Side-chain replacements in an antibody Fv modelled against an HNH endonuclease

The target is an HNH endonuclease from Alphaproteobacteria, possibly a single domain of a larger protein. The site consists of short strands and adjoining loops that present aromatic, aliphatic and charged side chains to an antibody Fv. All structures and effects on binding described here are computed, and none has been tested by experiment.

Target sequence: MPIRAENRWLYPIDWQQLSGTIRFERAGRRCEQCRRPHLRRVAHLGDGRWWDAEASCWRSDQGKRVSMKAGFTLASVRMTYVVLACAHLDHDPGNSASNNLRALCQRCHMIHDAAEHRWQRWWNAFRLRALRDLYEDPRITRQRDAAS

Starting Fv: VH: EVQLQESGPSLVKPSQTLSLTCSVTGDSITKWQWSWIRKFPGNKLEYMGYIDEDGDTEYHPSLKSRISITRDTSKNQYYLQLNSVTTEDTATYYCASPALRVWGAGTTVTVSS VL: DIVLTQSPATLSVTPGDSVSLSCRASQSIANFFHWYQQKSHESPRLLIKYATTLESGIPSRFSGSGSGTDFTLSINSVETEDFGMYFCQQNLGDIRTFGGGTKLEIK

Predicted complex (target, then binder):
Amino acid sequence: MPIRAENRWLYPIDWQQLSGTIRFERAGRRCEQCRRPHLRRVAHLGDGRWWDAEASCWRSDQGKRVSMKAGFTLASVRMTYVVLACAHLDHDPGNSASNNLRALCQRCHMIHDAAEHRWQRWWNAFRLRALRDLYEDPRITRQRDAAS
Amino acid sequence: EVQLQESGPSLVKPSQTLSLTCSVTGDSITKWQWSWIRKFPGNKLEYMGYIDEDGDTEYHPSLKSRISITRDTSKNQYYLQLNSVTTEDTATYYCASPALRVWGAGTTVTVSS
Amino acid sequence: DIVLTQSPATLSVTPGDSVSLSCRASQSIANFFHWYQQKSHESPRLLIKYATTLESGIPSRFSGSGSGTDFTLSINSVETEDFGMYFCQQNLGDIRTFGGGTKLEIK
Repeated sequence: MPIRAENRWLYPIDWQQLSGTIRFERAGRRCEQCRRPHLRRVAHLGDGRWWDAEASCWRSDQGKRVSMKAGFTLASVRMTYVVLACAHLDHDPGNSASNNLRALCQRCHMIHDAAEHRWQRWWNAFRLRALRDLYEDPRITRQRDAAS
Repeated sequence: EVQLQESGPSLVKPSQTLSLTCSVTGDSITKWQWSWIRKFPGNKLEYMGYIDEDGDTEYHPSLKSRISITRDTSKNQYYLQLNSVTTEDTATYYCASPALRVWGAGTTVTVSS
Repeated sequence: DIVLTQSPATLSVTPGDSVSLSCRASQSIANFFHWYQQKSHESPRLLIKYATTLESGIPSRFSGSGSGTDFTLSINSVETEDFGMYFCQQNLGDIRTFGGGTKLEIK
């Protein structure tokens, strides 16, 4: 994911080297959630299951081998190209501690971001409503884990 | 480079347990899936099963009641046990991985009285 | 179980001939299909992965075609080193299966 211009000042000056270390050295060029390989085209079923060609097995969206019993059909097999990006686990680009960083494929990155995007939409709507009655700078505590 | 080597007895009596060892060098056995395959007299290959990077196994249905594949991560070895053998289990046994690109040299096991 | 049926069982040829080996699956396996060669006194060697992709180090006289249920291995101008057993293999399901093999022998 490209860095938004308004957030660039929060990133360390060695961000590209740090991101590369996370993606290629720590993660070994595989998504740290589902294990999809960087710069490879993978077959997948649309529900998170994907074919690991190197290991010759199907994996879940958690990167675990899944059993594909007799009677499995190929009707839903699709192809996607995998690119890893370094994501901030707490959604704070100012926190570049290595335990807050994770190498994620596009699918896992978008799932990770989806809860934050829903919170941001709610916050923006709330803030606009509050402008009529109150000062514009309300401090709002984010509720990250409401849906587990 | 990954290398595999089978070891174990070349002769086993009927009704006994066949036990084989695969020694792996060049990579950790916790990183990949590791397989046992056998070749019968008459040149037929049978995929027997595998152990995955988490230690979970899957076996050929015809062997499921008598096969066990295990590993010792400290020795970087994985093992085949086949119980209650008969003369029909006489074969050359191979260990193999990753993705059946790398094979051991094979070890011939004869089941005979 | 996904059954792979290879034909013919034996194929006798003279070096320089071009040949085709057939493998048929009992159900569609898309391209989760591979070809192996085993020469006398050697371990099996991967030739073609995913039905059509030549494995690194394999001579270009080998090629694969097909998808779904019908697969073909072709050898253009057989060389003396090509004689031996050829096996097809599928890995769509958890348990791989092999075909019965085709023996390529000198005429």

The prefixes H: and L: mark the antibody's heavy and light chains, each numbered sequentially, and residues without a prefix belong to the target. Each mutant is compared with the parent sequence, meaning the best design so far.

The first mutant changes D to P at position H:52 in CDR-H2, where the aspartate lies against R65 and forms a salt bridge with it. It comes out behind in the prediction, and no reliable pose emerges. Proline removes the charge and restricts the backbone, either of which could unsettle the hold on R65.

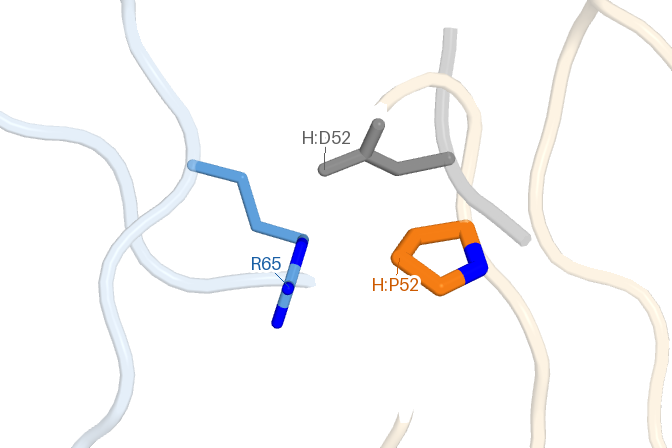
D to P at position H:52 near R65, with the old side chain in gray, the new one in orange and target residues in blue. The close-ups each come from a single predicted structure, whose polar contacts are dashed; the description keeps to bonds found in a majority of the models.

In CDR-L3, L:D94 contacts S67 and M68, hydrogen bonding to the serine and to the methionine's backbone. Replacing D with A at this position puts the mutant behind in the prediction. The complex cannot be modelled with confidence, probably because a methyl group can make neither bond.

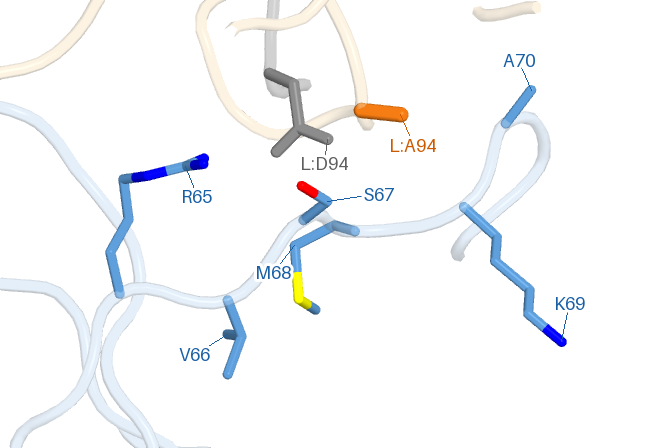
D to A at position L:94, beside the target stretch from R65 to A70.

The replacement I to L at position L:29 alters a CDR-L1 residue that only grazes L74. Mutant and parent come out about level in the prediction. Leucine grazes L74 too, so the interface seems indifferent to which isomer sits here.

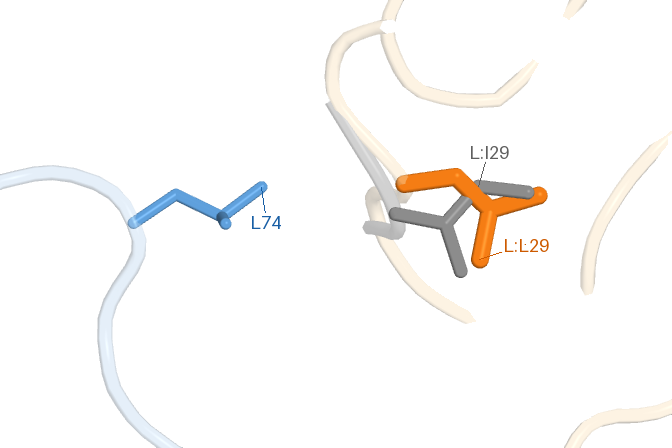
I to L at position L:29, shown with L74.

A to L at position H:99 enlarges a CDR-H3 residue in faint contact with A53, E54 and S56. In the prediction, this mutant comes out behind. It has no dependable pose, which may mean that there is too little room for a branched side chain.

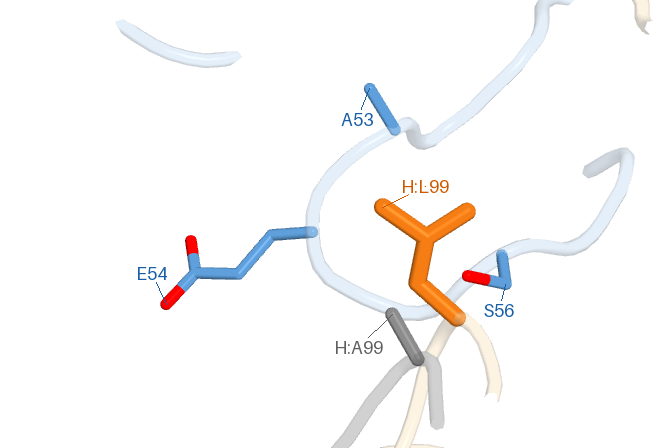
A to L at position H:99, facing A53, E54 and S56.

The CDR-H2 tyrosine H:Y50 rests against R65 and hydrogen bonds to it. With Y to W at position H:50, the mutant comes out ahead in the prediction and becomes the parent sequence. Tryptophan keeps the packing without the hydrogen bond, while L:D94 gains a salt bridge to R65 and H:P98 settles against A55. The broader ring plausibly offers a better face for the arginine's flat, charged guanidinium group.

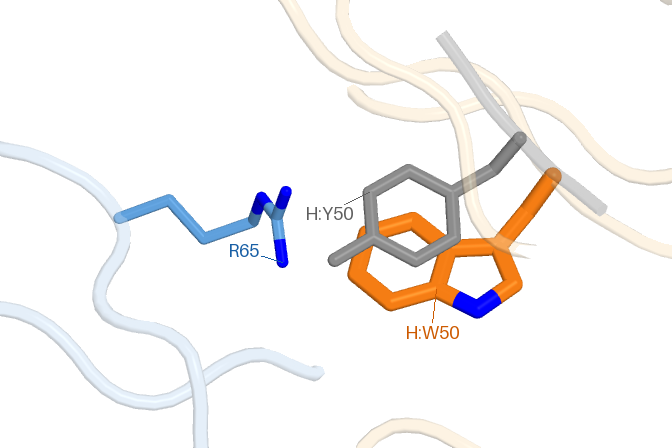
Y to W at position H:50, next to R65.

The light chain has its own tyrosine at this number, in CDR-L2, which hydrogen bonds to W51 and lies against W51 and A53. Y to R at position L:50 comes out far behind in the prediction. No trustworthy pose is found, and a flexible cation is presumably a poor substitute for a ring beside W51.

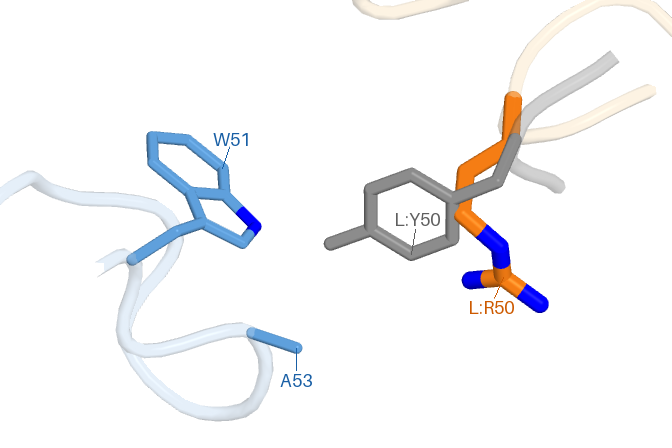
Y to R at position L:50, with W51 and A53.

P to E at position H:98 replaces the CDR-H3 proline that rests on A55. The prediction has this mutant ahead, and it is carried forward with H:W50. Glutamate packs against S56, while the salt bridge from L:D94 to R65 disappears. These contacts do not readily explain the gain, although removing proline may let the loop settle differently.

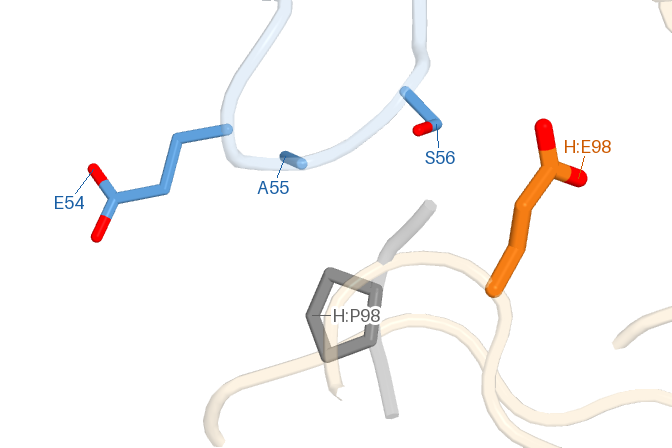
P to E at position H:98, alongside E54, A55 and S56.

In the new parent sequence, H:E53 of CDR-H2 forms a salt bridge with R59. The replacement E to L at position H:53 leaves the mutant far behind in the prediction. Leucine finds no stable partner, and the Fv adopts a different pose, suggesting that the charge pair helps to orient the antibody.

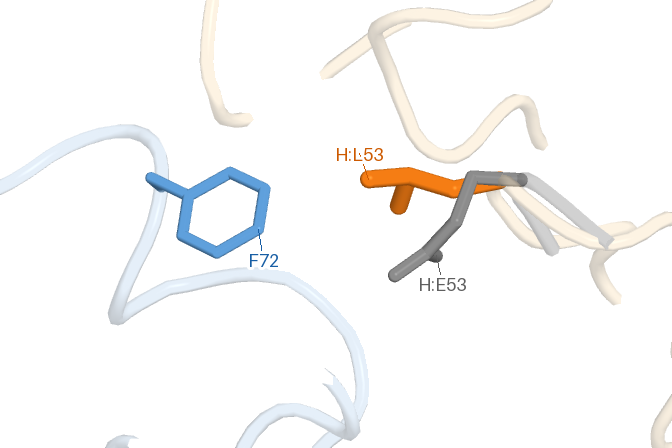
E to L at position H:53, with the parent laid onto the mutant's pose and F72 drawn.

Y to K at position L:50 exchanges the tyrosine that packs against and bonds to W51 for a lysine. It comes out far behind in the prediction, without a credible pose. As with arginine, the possibility of a cation–π interaction with W51 apparently does not compensate for the lost ring.

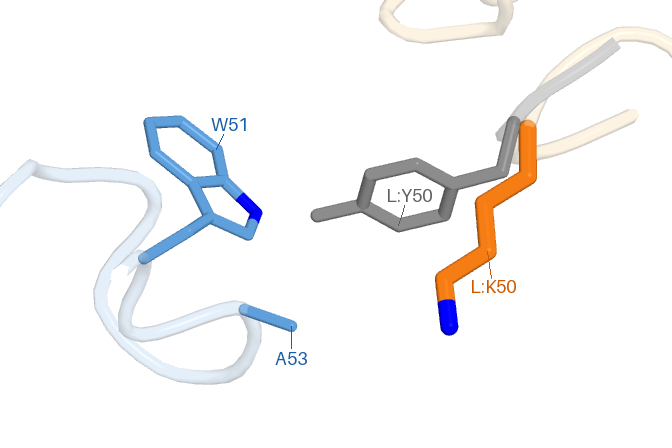
Y to K at position L:50, near W51 and A53.

L:R96 in CDR-L3 donates a hydrogen bond to the backbone of S56. R to K at position L:96 retains the positive charge. The mutant comes out far behind in the prediction, and its placement on the target is uncertain. Charge alone thus seems insufficient, perhaps because lysine lacks arginine's reach and planar array of donors.

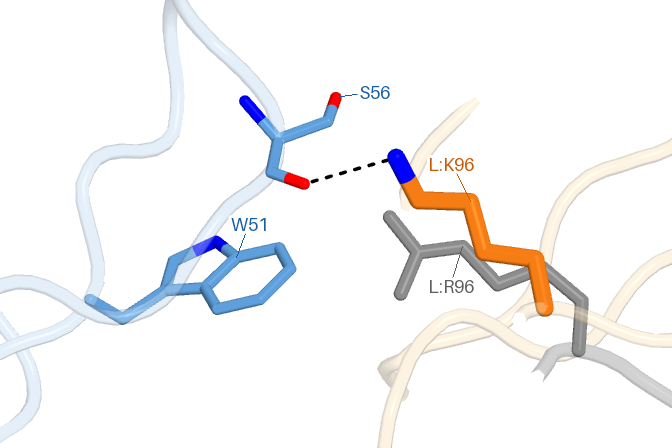
R to K at position L:96, with W51 and S56.

A to R at position L:30 lengthens a CDR-L1 residue that just brushes L74. The prediction shows little difference, so the alanine stays. Arginine does lie along L74 and V77 and hydrogen bonds to the V77 backbone, but the cost of ordering and desolvating it may cancel those gains.

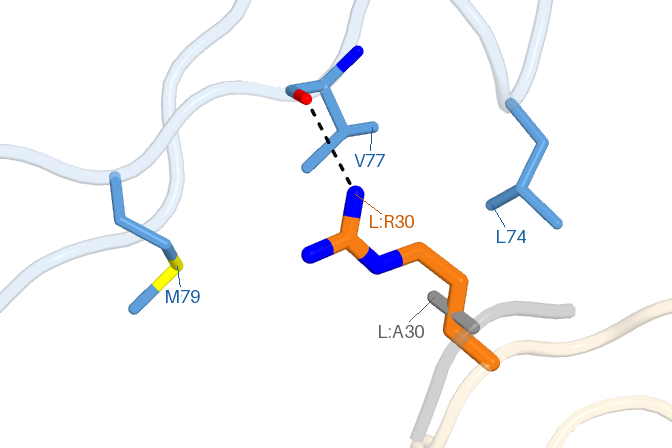
A to R at position L:30, beside L74, V77 and M79.

Another mutant changes Y to Q at position L:50, placing a neutral amide where tyrosine contacts W51. It comes out far behind in the prediction and yields no reliable pose. Since glutamine is uncharged and can hydrogen bond, the likeliest problem common to all three replacements is the missing aromatic ring.

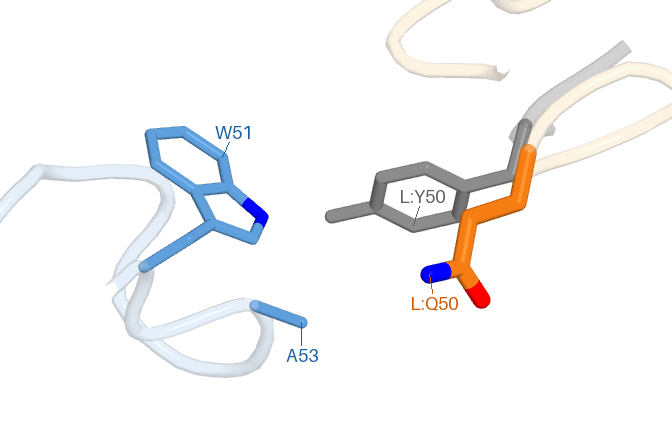
Y to Q at position L:50, facing W51 and A53.

R to L at position L:96 makes the partner of the S56 backbone hydrophobic. Far behind in the prediction, this mutant also lacks a convincing pose. Leucine has no side-chain donor, and together with lysine it points to a specific need for the guanidinium group.

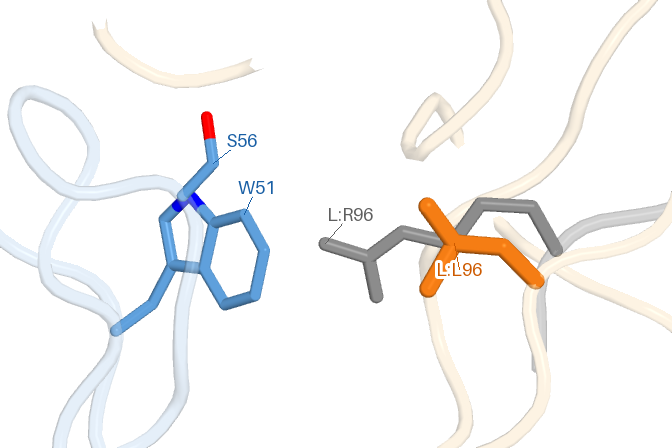
R to L at position L:96, near W51 and S56.

The CDR-L3 glycine L:G93 makes only marginal contact with M68. G to T at position L:93 comes out ahead in the prediction and joins H:W50 and H:E98 in the parent sequence. Threonine packs against K69 and A70. Elsewhere, H:Q33 reaches R65, L:Q27 hydrogen bonds to the F72 backbone, and L:D94 regains its salt bridge to R65 while losing its bond to S67. A side chain here probably fills unused space and steadies the loop.

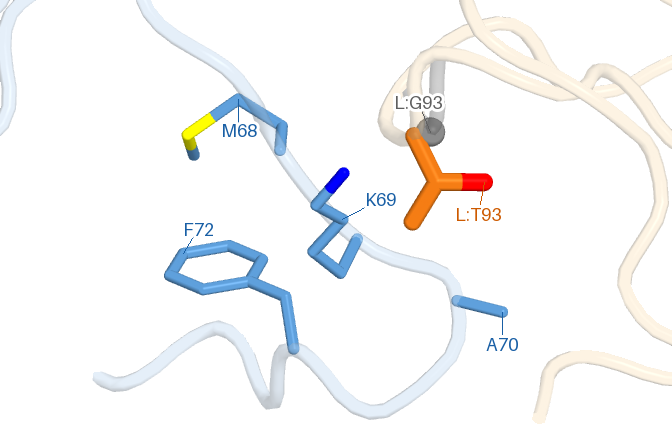
G to T at position L:93, with M68, K69, A70 and F72.

T to L at position L:93 then replaces the threonine lying against K69 and A70. The two designs come out roughly even in the prediction, and threonine is retained. Leucine contacts K69 and F72, while H:E98 loses touch with S56. Packing against this target loop therefore seems to matter more than the threonine hydroxyl.

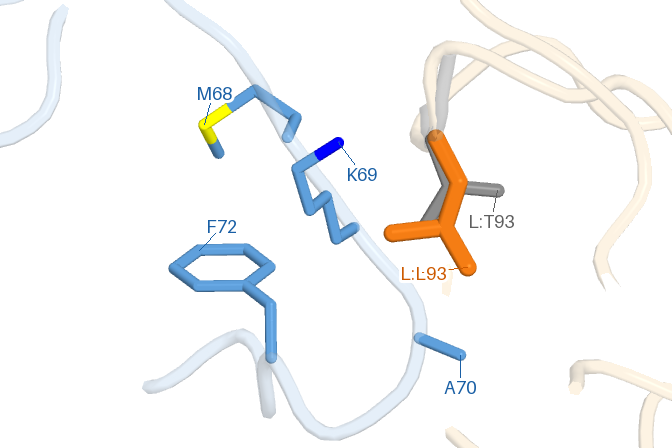
T to L at position L:93, among M68, K69, A70 and F72.

A to L at position H:99 recurs in the current parent sequence, where the alanine now sits against A55. Here the mutant comes out far behind in the prediction. Leucine only skims S56, and the contacts of H:E98 with S56 and of both H:Q33 and L:D94 with R65 are lost. As in the earlier background, the extra bulk probably prevents close approach.

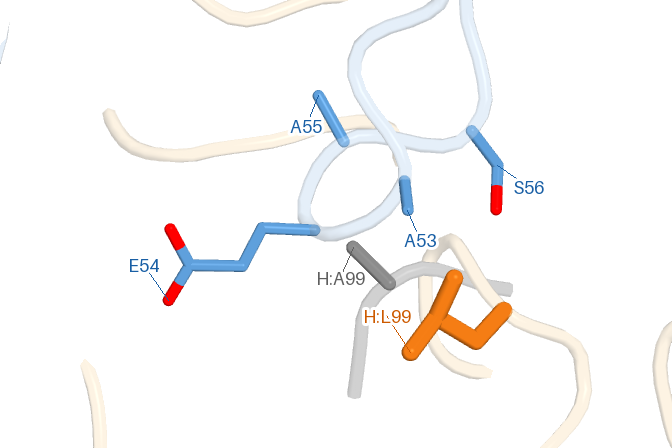
A to L at position H:99, beside A53, E54, A55 and S56.

The best design overall carries Y to W at position H:50, P to E at position H:98 and G to T at position L:93. It comes out far ahead of the starting Fv in the prediction, with a confidently modelled interface.

Final Fv: VH: EVQLQESGPSLVKPSQTLSLTCSVTGDSITKWQWSWIRKFPGNKLEYMGWIDEDGDTEYHPSLKSRISITRDTSKNQYYLQLNSVTTEDTATYYCASEALRVWGAGTTVTVSS VL: DIVLTQSPATLSVTPGDSVSLSCRASQSIANFFHWYQQKSHESPRLLIKYATTLESGIPSRFSGSGSGTDFTLSINSVETEDFGMYFCQQNLTDIRTFGGGTKLEIK

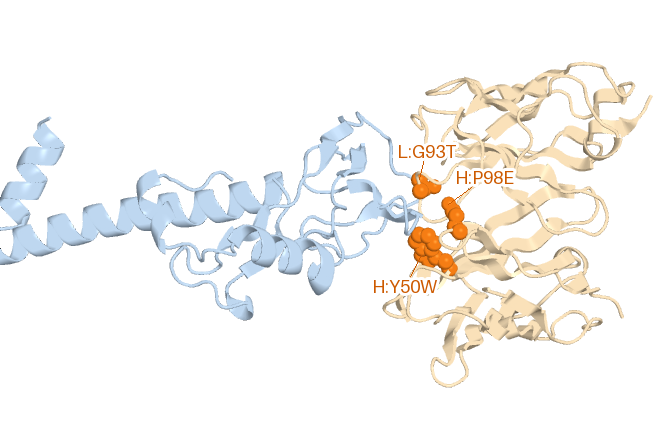
The whole final complex, with the target in pale blue, the Fv in pale orange and side chains that differ from the start as orange spheres.

For this target, the predictions favor a binder that meets its arginines with acids and an aromatic face. R65 is enclosed by H:W50, H:D52, H:E58 and L:D94, the last of which also bonds to the M68 backbone, while R59 pairs with H:E53. W51 is best met by tyrosine at L:50, and the S56 backbone by arginine at L:96. L:F32, L:N91 and L:L92 add packing across W51, W58, F72 and L74, although these positions, like H:58, are not varied here. Glutamate is preferred to proline at H:98, a small residue suits H:99, and either threonine or leucine serves at L:93.

The predictions argue against removing the acids at H:52, H:53 and L:94, trading the L:50 ring for a flexible polar chain, crowding H:99, or treating lysine as equivalent to arginine at L:96. The replacements at L:29 and L:30, on the rim near L74, bring no clear predicted benefit even when they add contacts.